Shaping a minibinder against a Rhodococcus barstar-domain protein

How can a small helical protein complement a surface where charged, aromatic and backbone groups lie side by side? That is the problem posed by this site on the barstar (barnase inhibitor) domain-containing protein from Rhodococcus. A helix presents an aspartate and an arginine, while neighbouring loops mix aromatic rings with glycines. Covering nonpolar surface is generally favorable, but a polar group that loses its water needs a new partner.

Target sequence: MTGFFGNPRGEQVLTATWVAREGVRLVSSDLPDAWVNALGRVGRDLNVRQYGGVVEQVDWVAEYDPDSGCVLLLSDVTVLGRGPGGLGMSGYGAQVDDDEESVVVCIADLVQDQVARAHVAWPWGDTGGFMTPRLVDAVAVWSDKSRHTMIGSL

Starting binder, 84 residues: MIITEEKAKKFFEKYNIKVVEFDSEEEYLILEKNGQKVEVDISDEASFMKALLEVFYDFVYKAGDMSLEEILNDLEYEEFELLN

Here is the predicted structure of the unmutated complex.
Amino acid sequence: MTGFFGNPRGEQVLTATWVAREGVRLVSSDLPDAWVNALGRVGRDLNVRQYGGVVEQVDWVAEYDPDSGCVLLLSDVTVLGRGPGGLGMSGYGAQVDDDEESVVVCIADLVQDQVARAHVAWPWGDTGGFMTPRLVDAVAVWSDKSRHTMIGSL
Amino acid sequence: MIITEEKAKKFFEKYNIKVVEFDSEEEYLILEKNGQKVEVDISDEASFMKALLEVFYDFVYKAGDMSLEEILNDLEYEEFELLN
Repeated sequence: MTGFFGNPRGEQVLTATWVAREGVRLVSSDLPDAWVNALGRVGRDLNVRQYGGVVEQVDWVAEYDPDSGCVLLLSDVTVLGRGPGGLGMSGYGAQVDDDEESVVVCIADLVQDQVARAHVAWPWGDTGGFMTPRLVDAVAVWSDKSRHTMIGSL
Repeated sequence: MIITEEKAKKFFEKYNIKVVEFDSEEEYLILEKNGQKVEVDISDEASFMKALLEVFYDFVYKAGDMSLEEILNDLEYEEFELLN
């Protein structure tokens, strides 16, 4: 069976599990420290500002495509009261050698989409609405209108 | 395109939300309730679900018409009917 990209030979380069109130547990990784650090920062923030549900666990697999140099982050999101094995989905990643702040914005965006497809809005801003990950002065932030908070410090 | 016009109108009618424009080529729709309009991207599932969560927060939950739990249960029940 071909995967999401029609490529039967995607290489697993990271496996991690996020557990509510505990954070990211890295199972294995061949990725640069920037990716591990970025996932940890996003995982810290995943403990707060969830709206519409409670995410209990996220299982990640990262796949590397040596032809493009990109890393794909796949997930399986488990939401409290909705049973194990929530929606599985894939997303497009950044270049493997991107700097940490760029990787953080990419992972934050992907995880937000992964959680939203499980019908949980995250992170939910104080004024109502999704906070947006972006680079501001080369720093990865959650943007809530004019307020910026460093990703990893929600 | 993740939803047809017919399915969108049927789905949103249950919440007194009108689909006032549907553009299959540009892949968006426009919703209206109480004179307020919002544009919703229907080109991919994640963008659509994020827009739905905001729409239900603004149009239904804040208005007190339904609890958030009721809304989300309806979404899970109807998700299969929404997606094309």

Every structure and outcome here is a computed prediction, and nothing has been measured. The binder meets the target through its second and third helices. Each mutant is built on, and compared with, the current lead, meaning the best design so far. All swaps are in the binder.

1. Problem: M49 in helix 2 rests against target A116 and H119, while E79 in helix 3 only grazes H119. What do M49→Y and E79→D do together? Solution: The mutant is predicted to bind more weakly than the starting design, which stays the current lead. It cannot be placed reliably on the target, and neither swap can be blamed alone.

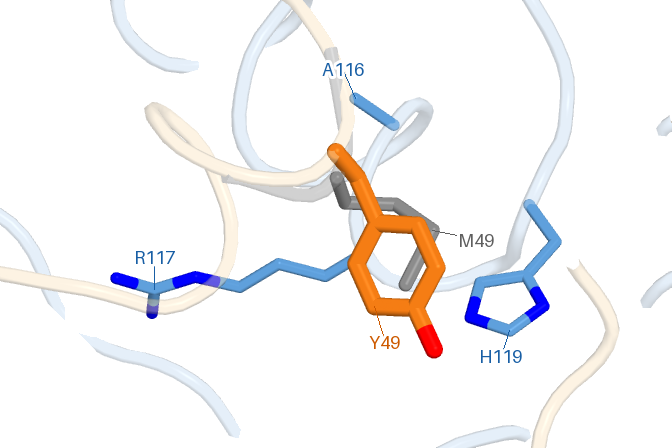
M49→Y near target A116, R117 and H119, with the old side chain gray, the new one orange and target residues blue, as in all close-ups. Only one of the repeated predictions is pictured each time, with dashes for its possible hydrogen bonds; only those that persist from model to model count as bonds in the text.

2. Problem: Y57 in helix 2 touches target Y51, W124 and G128. What if Y57→L accompanies M49→Y, which replaces the methionine beside target A116 and H119? Solution: This pair scores level with the current lead and is not kept. Y49 meets target A116 and R117, and L57 retains only Y51. Binder Y61 and L72 pick up contacts, while others vanish, including the salt bridge from binder E45 to R117. Gains and losses may cancel.

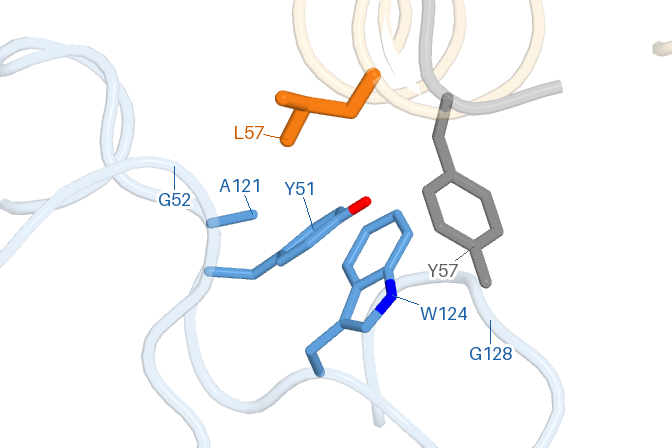
Y57→L among target Y51, W124 and G128.

3. Problem: K50 in helix 2 lies along target Q112, A116 and F130 and forms a salt bridge with D113. How does K50→Y fare? Solution: It scores far below the current lead, with no dependable placement. Tyrosine probably substitutes poorly for a flexible chain whose positive tip pairs with aspartate.

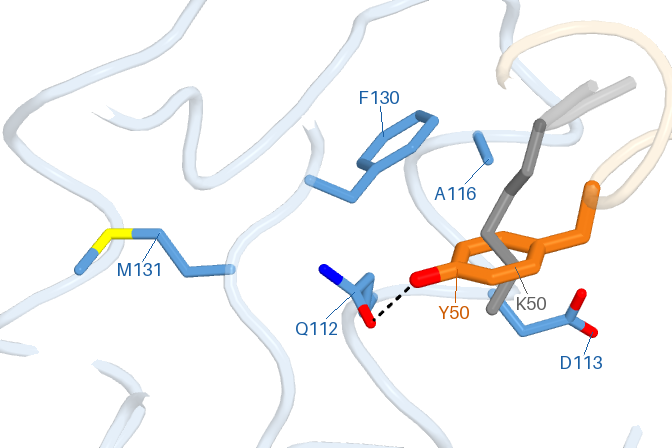
K50→Y beside target Q112, D113, A116 and F130.

4. Problem: L53 in helix 2 nestles against target H119, A121 and F130. What follows from L53→Q? Solution: The mutant is expected to be a much weaker binder. No clear binding arrangement emerges, plausibly because a polar amide is costly to bury against this largely nonpolar patch.

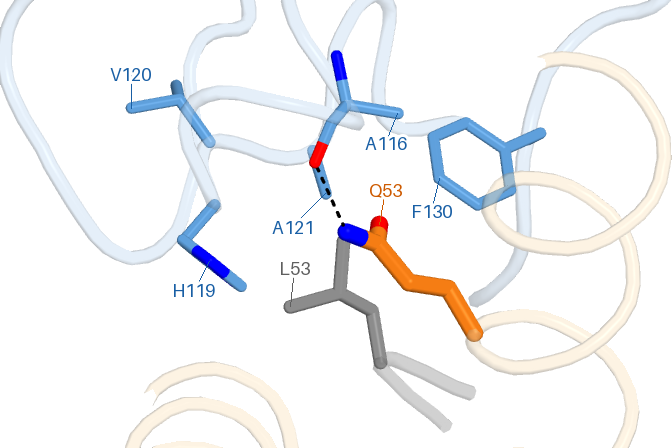
L53→Q facing target H119, A121 and F130.

5. Problem: A46 in helix 2 sits against D113 and R117 on the target's helix. What is the effect of A46→H? Solution: Predicted binding is far weaker, and the binder's position becomes uncertain. The helices probably approach too closely here to admit a ring in place of a methyl group.

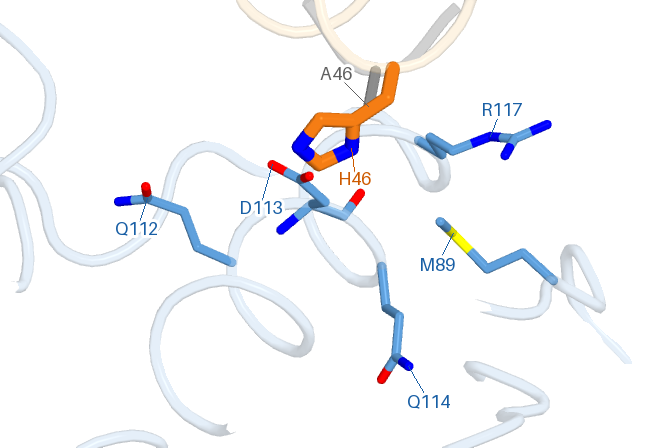
A46→H near target D113 and R117, with the mutant superimposed on the earlier design's pose.

6. Problem: L53 contacts target H119, A121 and F130, and L75 in helix 3 just brushes H119. What happens with L53→Y plus L75→A? Solution: The double mutant scores far below the current lead and yields no trustworthy complex. Position 53 is the likelier cause, being more deeply involved in the interface, though this pair cannot establish that.

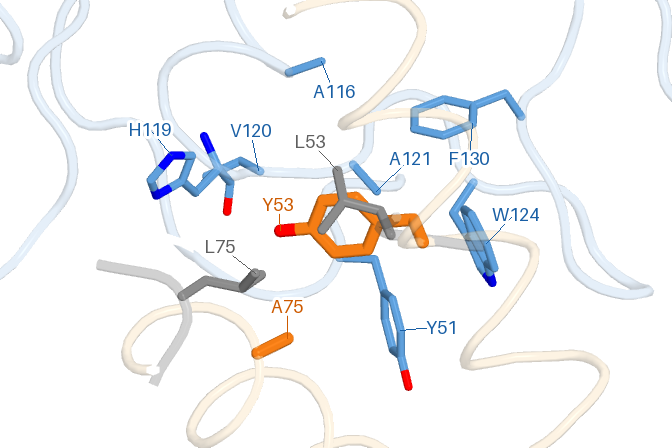
L53→Y and L75→A with target H119, A121, W124 and F130.

7. Problem: E45 in helix 2 leans on target R117 and forms a salt bridge with it. What does E45→M change? Solution: Predicted binding is essentially unchanged, so the starting design stays. Methionine still lies against R117 without pairing charges, which suggests that this salt bridge contributes little or that nonpolar contact can replace it.

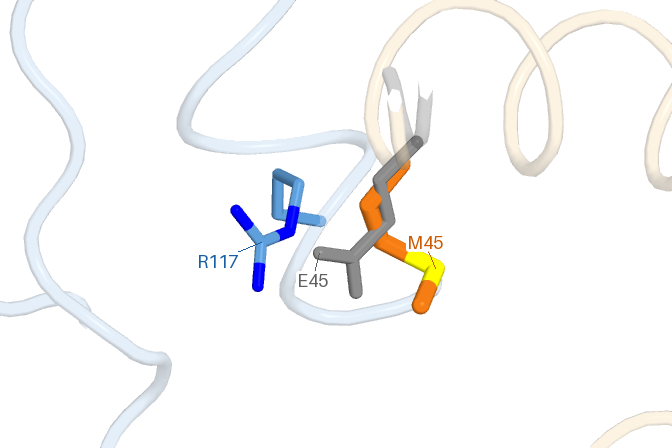
E45→M next to target R117.

8. Problem: What does L53→Y do alone, replacing the leucine against target H119, A121 and F130? Solution: It is predicted to bind far more weakly, again without a reliable placement. This swap is therefore enough to cause a drop like that of mutant 6. The ring's bulk or its hydroxyl could be responsible.

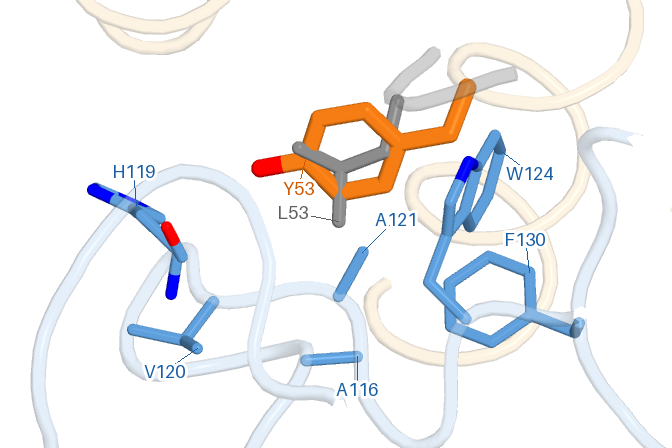
L53→Y amid target H119, V120, A121 and F130.

9. Problem: L75 makes only glancing contact with target H119. How does L75→D, which introduces a negative charge, compare? Solution: It scores about the same as the current lead and is set aside. Aspartate makes no lasting contact with the target, so this position probably lies outside the working interface.

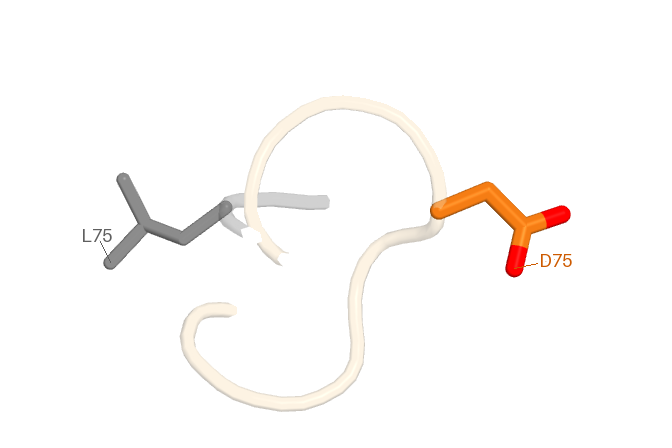
L75→D, with the old binder superimposed on the new pose and no target residue near enough to draw.

10. Problem: With L53 still against target H119, A121 and F130, what comes of L53→F? Solution: The mutant is predicted to bind more tightly and becomes the current lead. F53 keeps those neighbours and adds target V120 and W124. Elsewhere, binder E45 gains a hydrogen bond to H119 and binder L72 reaches Y51, while binder E54 and Y57 lose touch with W124 and Y51, respectively. Phenylalanine seems to fill the patch better than leucine, pointing to the hydroxyl as tyrosine's drawback.

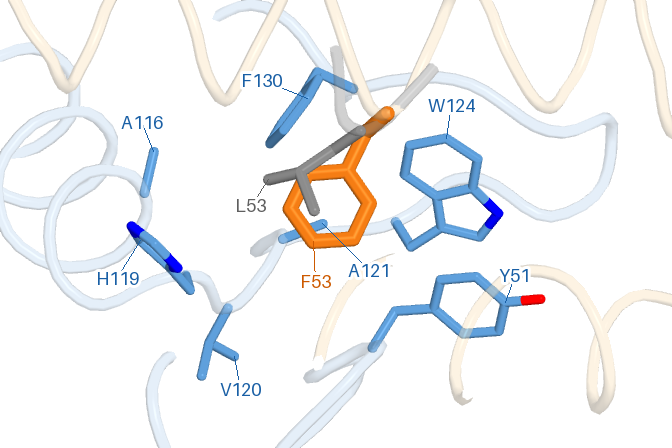
L53→F surrounded by target H119, V120, A121, W124 and F130.

11. Problem: In helix 3, L68 touches target Y51, and L72 touches Y51 and G52. What results from L68→F with L72→Y? Solution: Expected binding holds steady, and neither swap is carried forward. F68 covers target Y51 and G52. Y72 leaves Y51, meets G52, R82 and H119, and hydrogen-bonds to the H119 backbone. The added contacts do not explain the flat result.

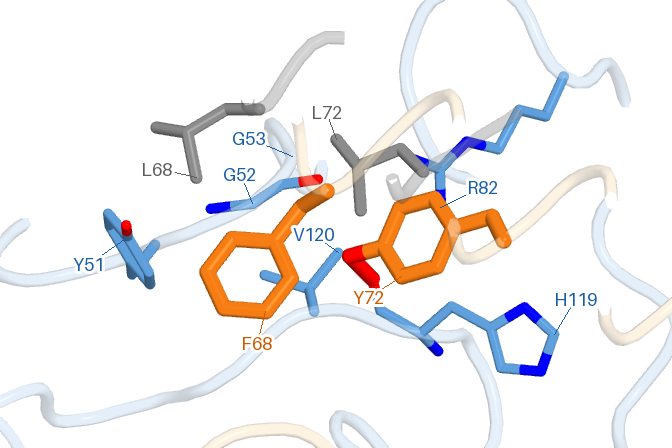
L68→F and L72→Y near target Y51, G52, R82 and H119, with the old binder superimposed on the new pose.

12. Problem: M49 now rests on target H119 alone. Where does M49→H leave the design? Solution: It scores far below the current lead, and no convincing complex is found. A rigid, polar ring may be a poor replacement for methionine's pliable chain, although tyrosine is tolerated here in mutant 2.

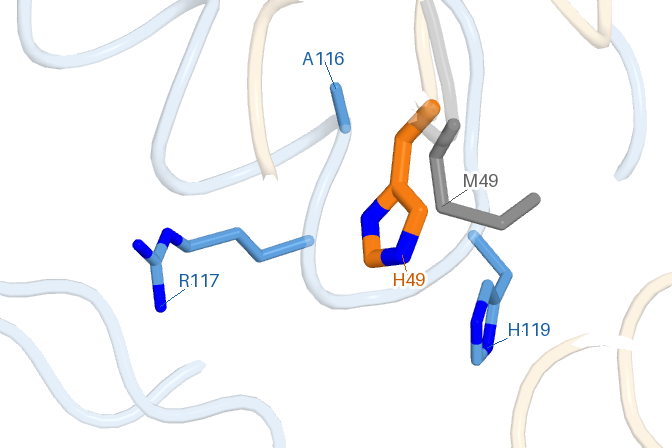
M49→H alongside target A116, R117 and H119.

13. Problem: E45 touches target R117 and hydrogen-bonds to H119. K50 pairs with target D113, hydrogen-bonds to Q112 and lies across A116 and F130. What about E45→Y with K50→I? Solution: A much weaker binder is expected, with its placement unresolved. Loss of the lysine's polar contacts would fit mutant 3, but the tyrosine may contribute too.

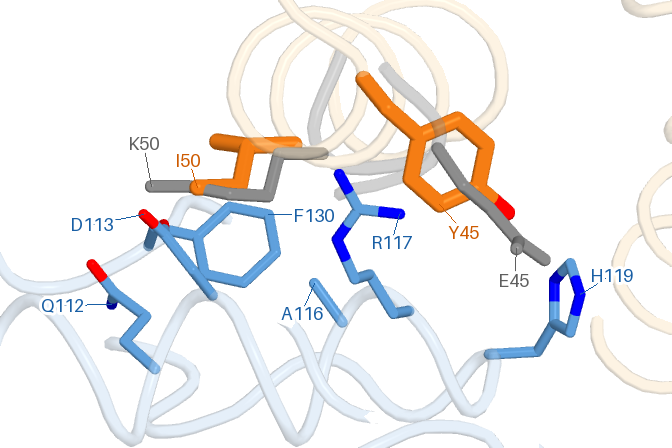
E45→Y and K50→I opposite target Q112, D113, R117 and H119.

14. Problem: L72 lies against the target loop at Y51 and G52. How does L72→F turn out? Solution: It scores above the current lead and takes its place, so F72 joins F53. The new ring touches only G52, and binder E54 regains contact with target W124. A flat ring may sit well on glycine's exposed backbone, but the contacts alone do not account for the gain.

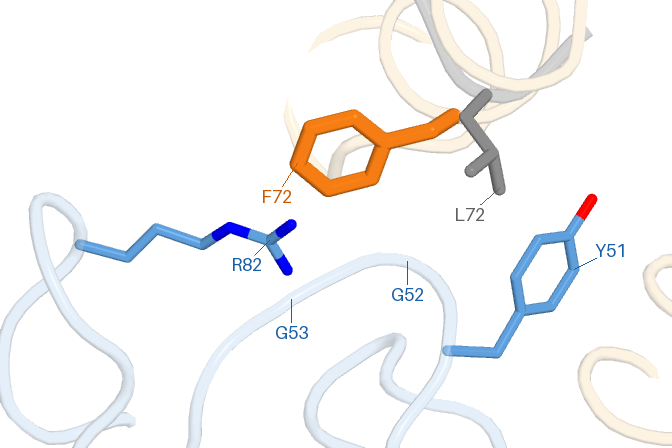
L72→F by target Y51, G52, G53 and R82.

15. Problem: E54 in helix 2 touches target W124 and F130 and hydrogen-bonds to the F130 backbone, while F72 covers target G52. What do E54→W and F72→K bring? Solution: The pair is predicted to bind far more weakly. With no settled placement, the cause is open: tryptophan may crowd the loop, lysine may forfeit a useful ring contact, or both.

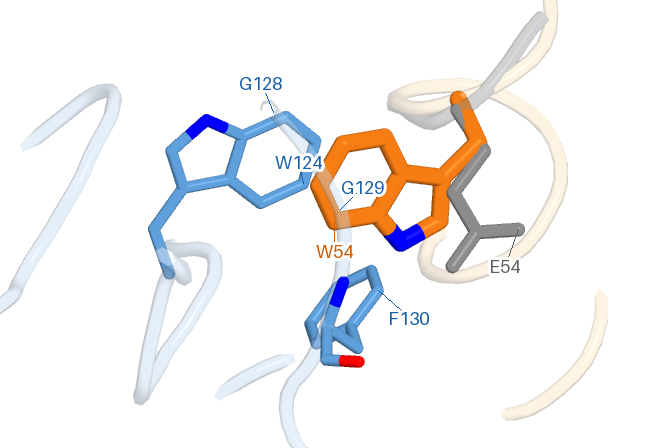
E54→W near target W124, G128, G129 and F130, with the mutant overlaid on the earlier design's pose.

16. Problem: K50 still engages target Q112, A116 and F130 and bridges to D113. What does reversing its charge with K50→E do? Solution: This mutant scores far below the current lead and cannot be positioned with any certainty. Glutamate probably repels D113, and losing the positive charge is what this swap shares with the tyrosine and isoleucine swaps here.

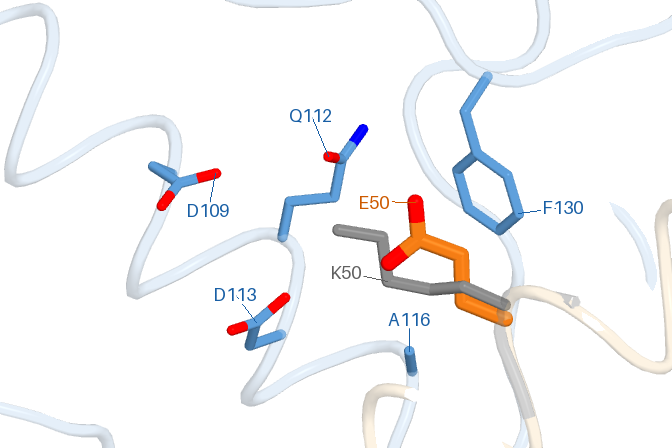
K50→E near target D109, Q112 and D113, with the mutant overlaid on the earlier design's pose.

17. Problem: E54 contacts target W124 and F130, including the backbone hydrogen bond, whereas E79 has no persistent target partner. What is the outcome of E54→Q with E79→L? Solution: The mutant is expected to be a stronger binder, and both swaps enter the current lead. Q54 trades the old contacts for a hydrogen bond to the backbone of target G128, and L79 settles against H119. Either contact could help, as could removing two negative charges, so the credit cannot be divided.

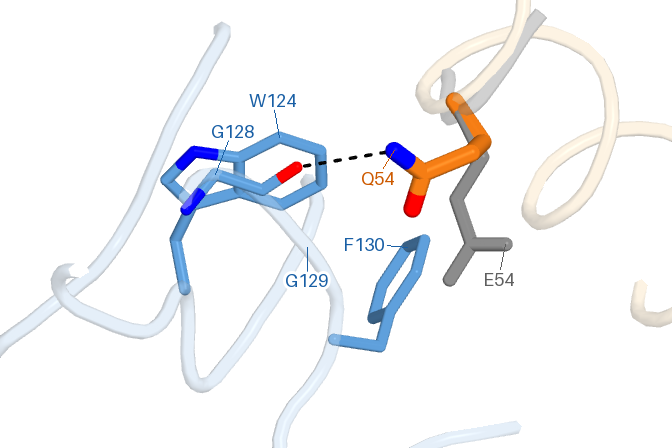
E54→Q beside target W124, G128, G129 and F130.

18. Problem: M49 remains against target H119. How does M49→L compare? Solution: It is predicted to bind more weakly, so methionine stays. Leucine touches both H119 and R117 of the target, but binder E45 loses its hydrogen bond to H119. The branched side chain may disturb the local fit despite being similarly nonpolar.

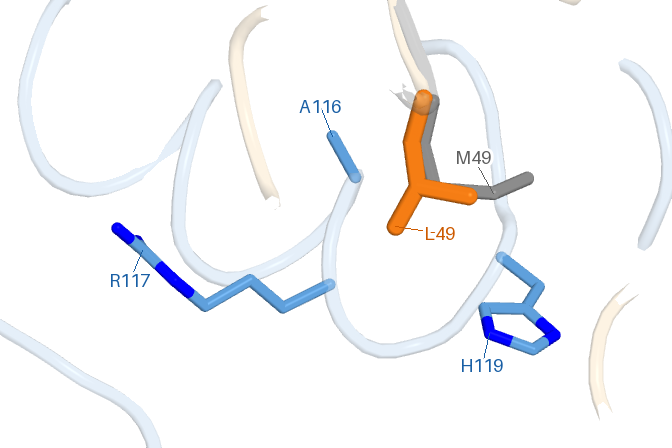
M49→L close to target A116, R117 and H119.

19. Problem: F53 now contacts target Y51, H119, V120, A121 and F130. What does F53→Y do? Solution: It scores far below the current lead. Y53 hydrogen-bonds to the H119 backbone and still touches H119, A121 and F130, but loses Y51 and V120. The new bond probably fails to repay the cost of burying the hydroxyl and shifting the ring.

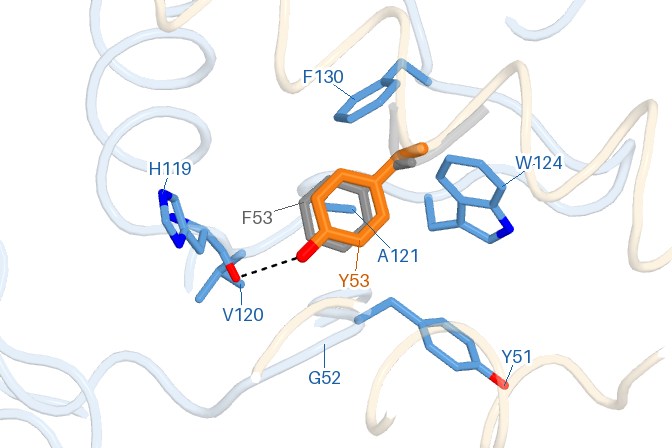
F53→Y among target Y51, H119, V120, A121 and F130.

The best design overall is mutant 17, carrying L53→F, E54→Q, L72→F and E79→L. It is predicted to bind far more tightly than the starting design, and its interface is modelled with confidence.

Final sequence: MIITEEKAKKFFEKYNIKVVEFDSEEEYLILEKNGQKVEVDISDEASFMKALFQVFYDFVYKAGDMSLEEIFNDLEYELFELLN

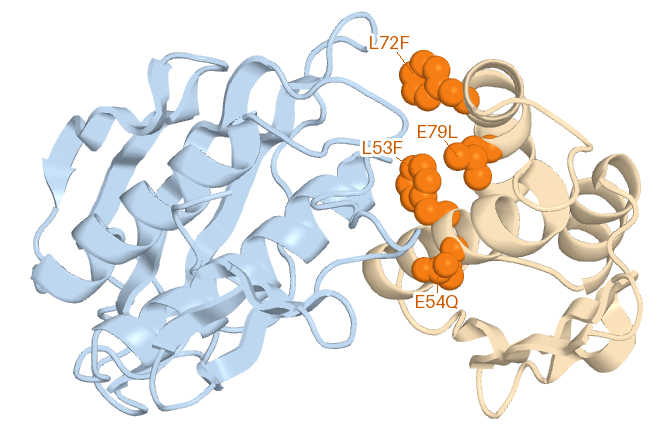
The whole final complex, with the target pale blue, the binder pale orange and side chains that differ from the start as orange spheres.

What does this target want from a binder? The predictions favor an interface centred on helix 2, with phenylalanine at 53 against target H119, V120, A121 and F130, and lysine at 50 paired with target D113. Nearby, they favor a small alanine at 46 and a flexible methionine at 49. Helix 3 does better with phenylalanine at 72, over target G52. Glutamine at 54 and leucine at 79 are favored as a pair, while binder positions 45 and 75 each tolerate a marked change in chemistry.

The predictions argue against glutamine or tyrosine at 53, removing or reversing the charge at 50, histidine at 46, and histidine or leucine at 49. Tryptophan at 54 combined with lysine at 72 is also disfavored. Extra contacts alone are a poor guide: at 53, a well-fitted nonpolar ring is predicted to serve far better than one that adds a hydrogen bond.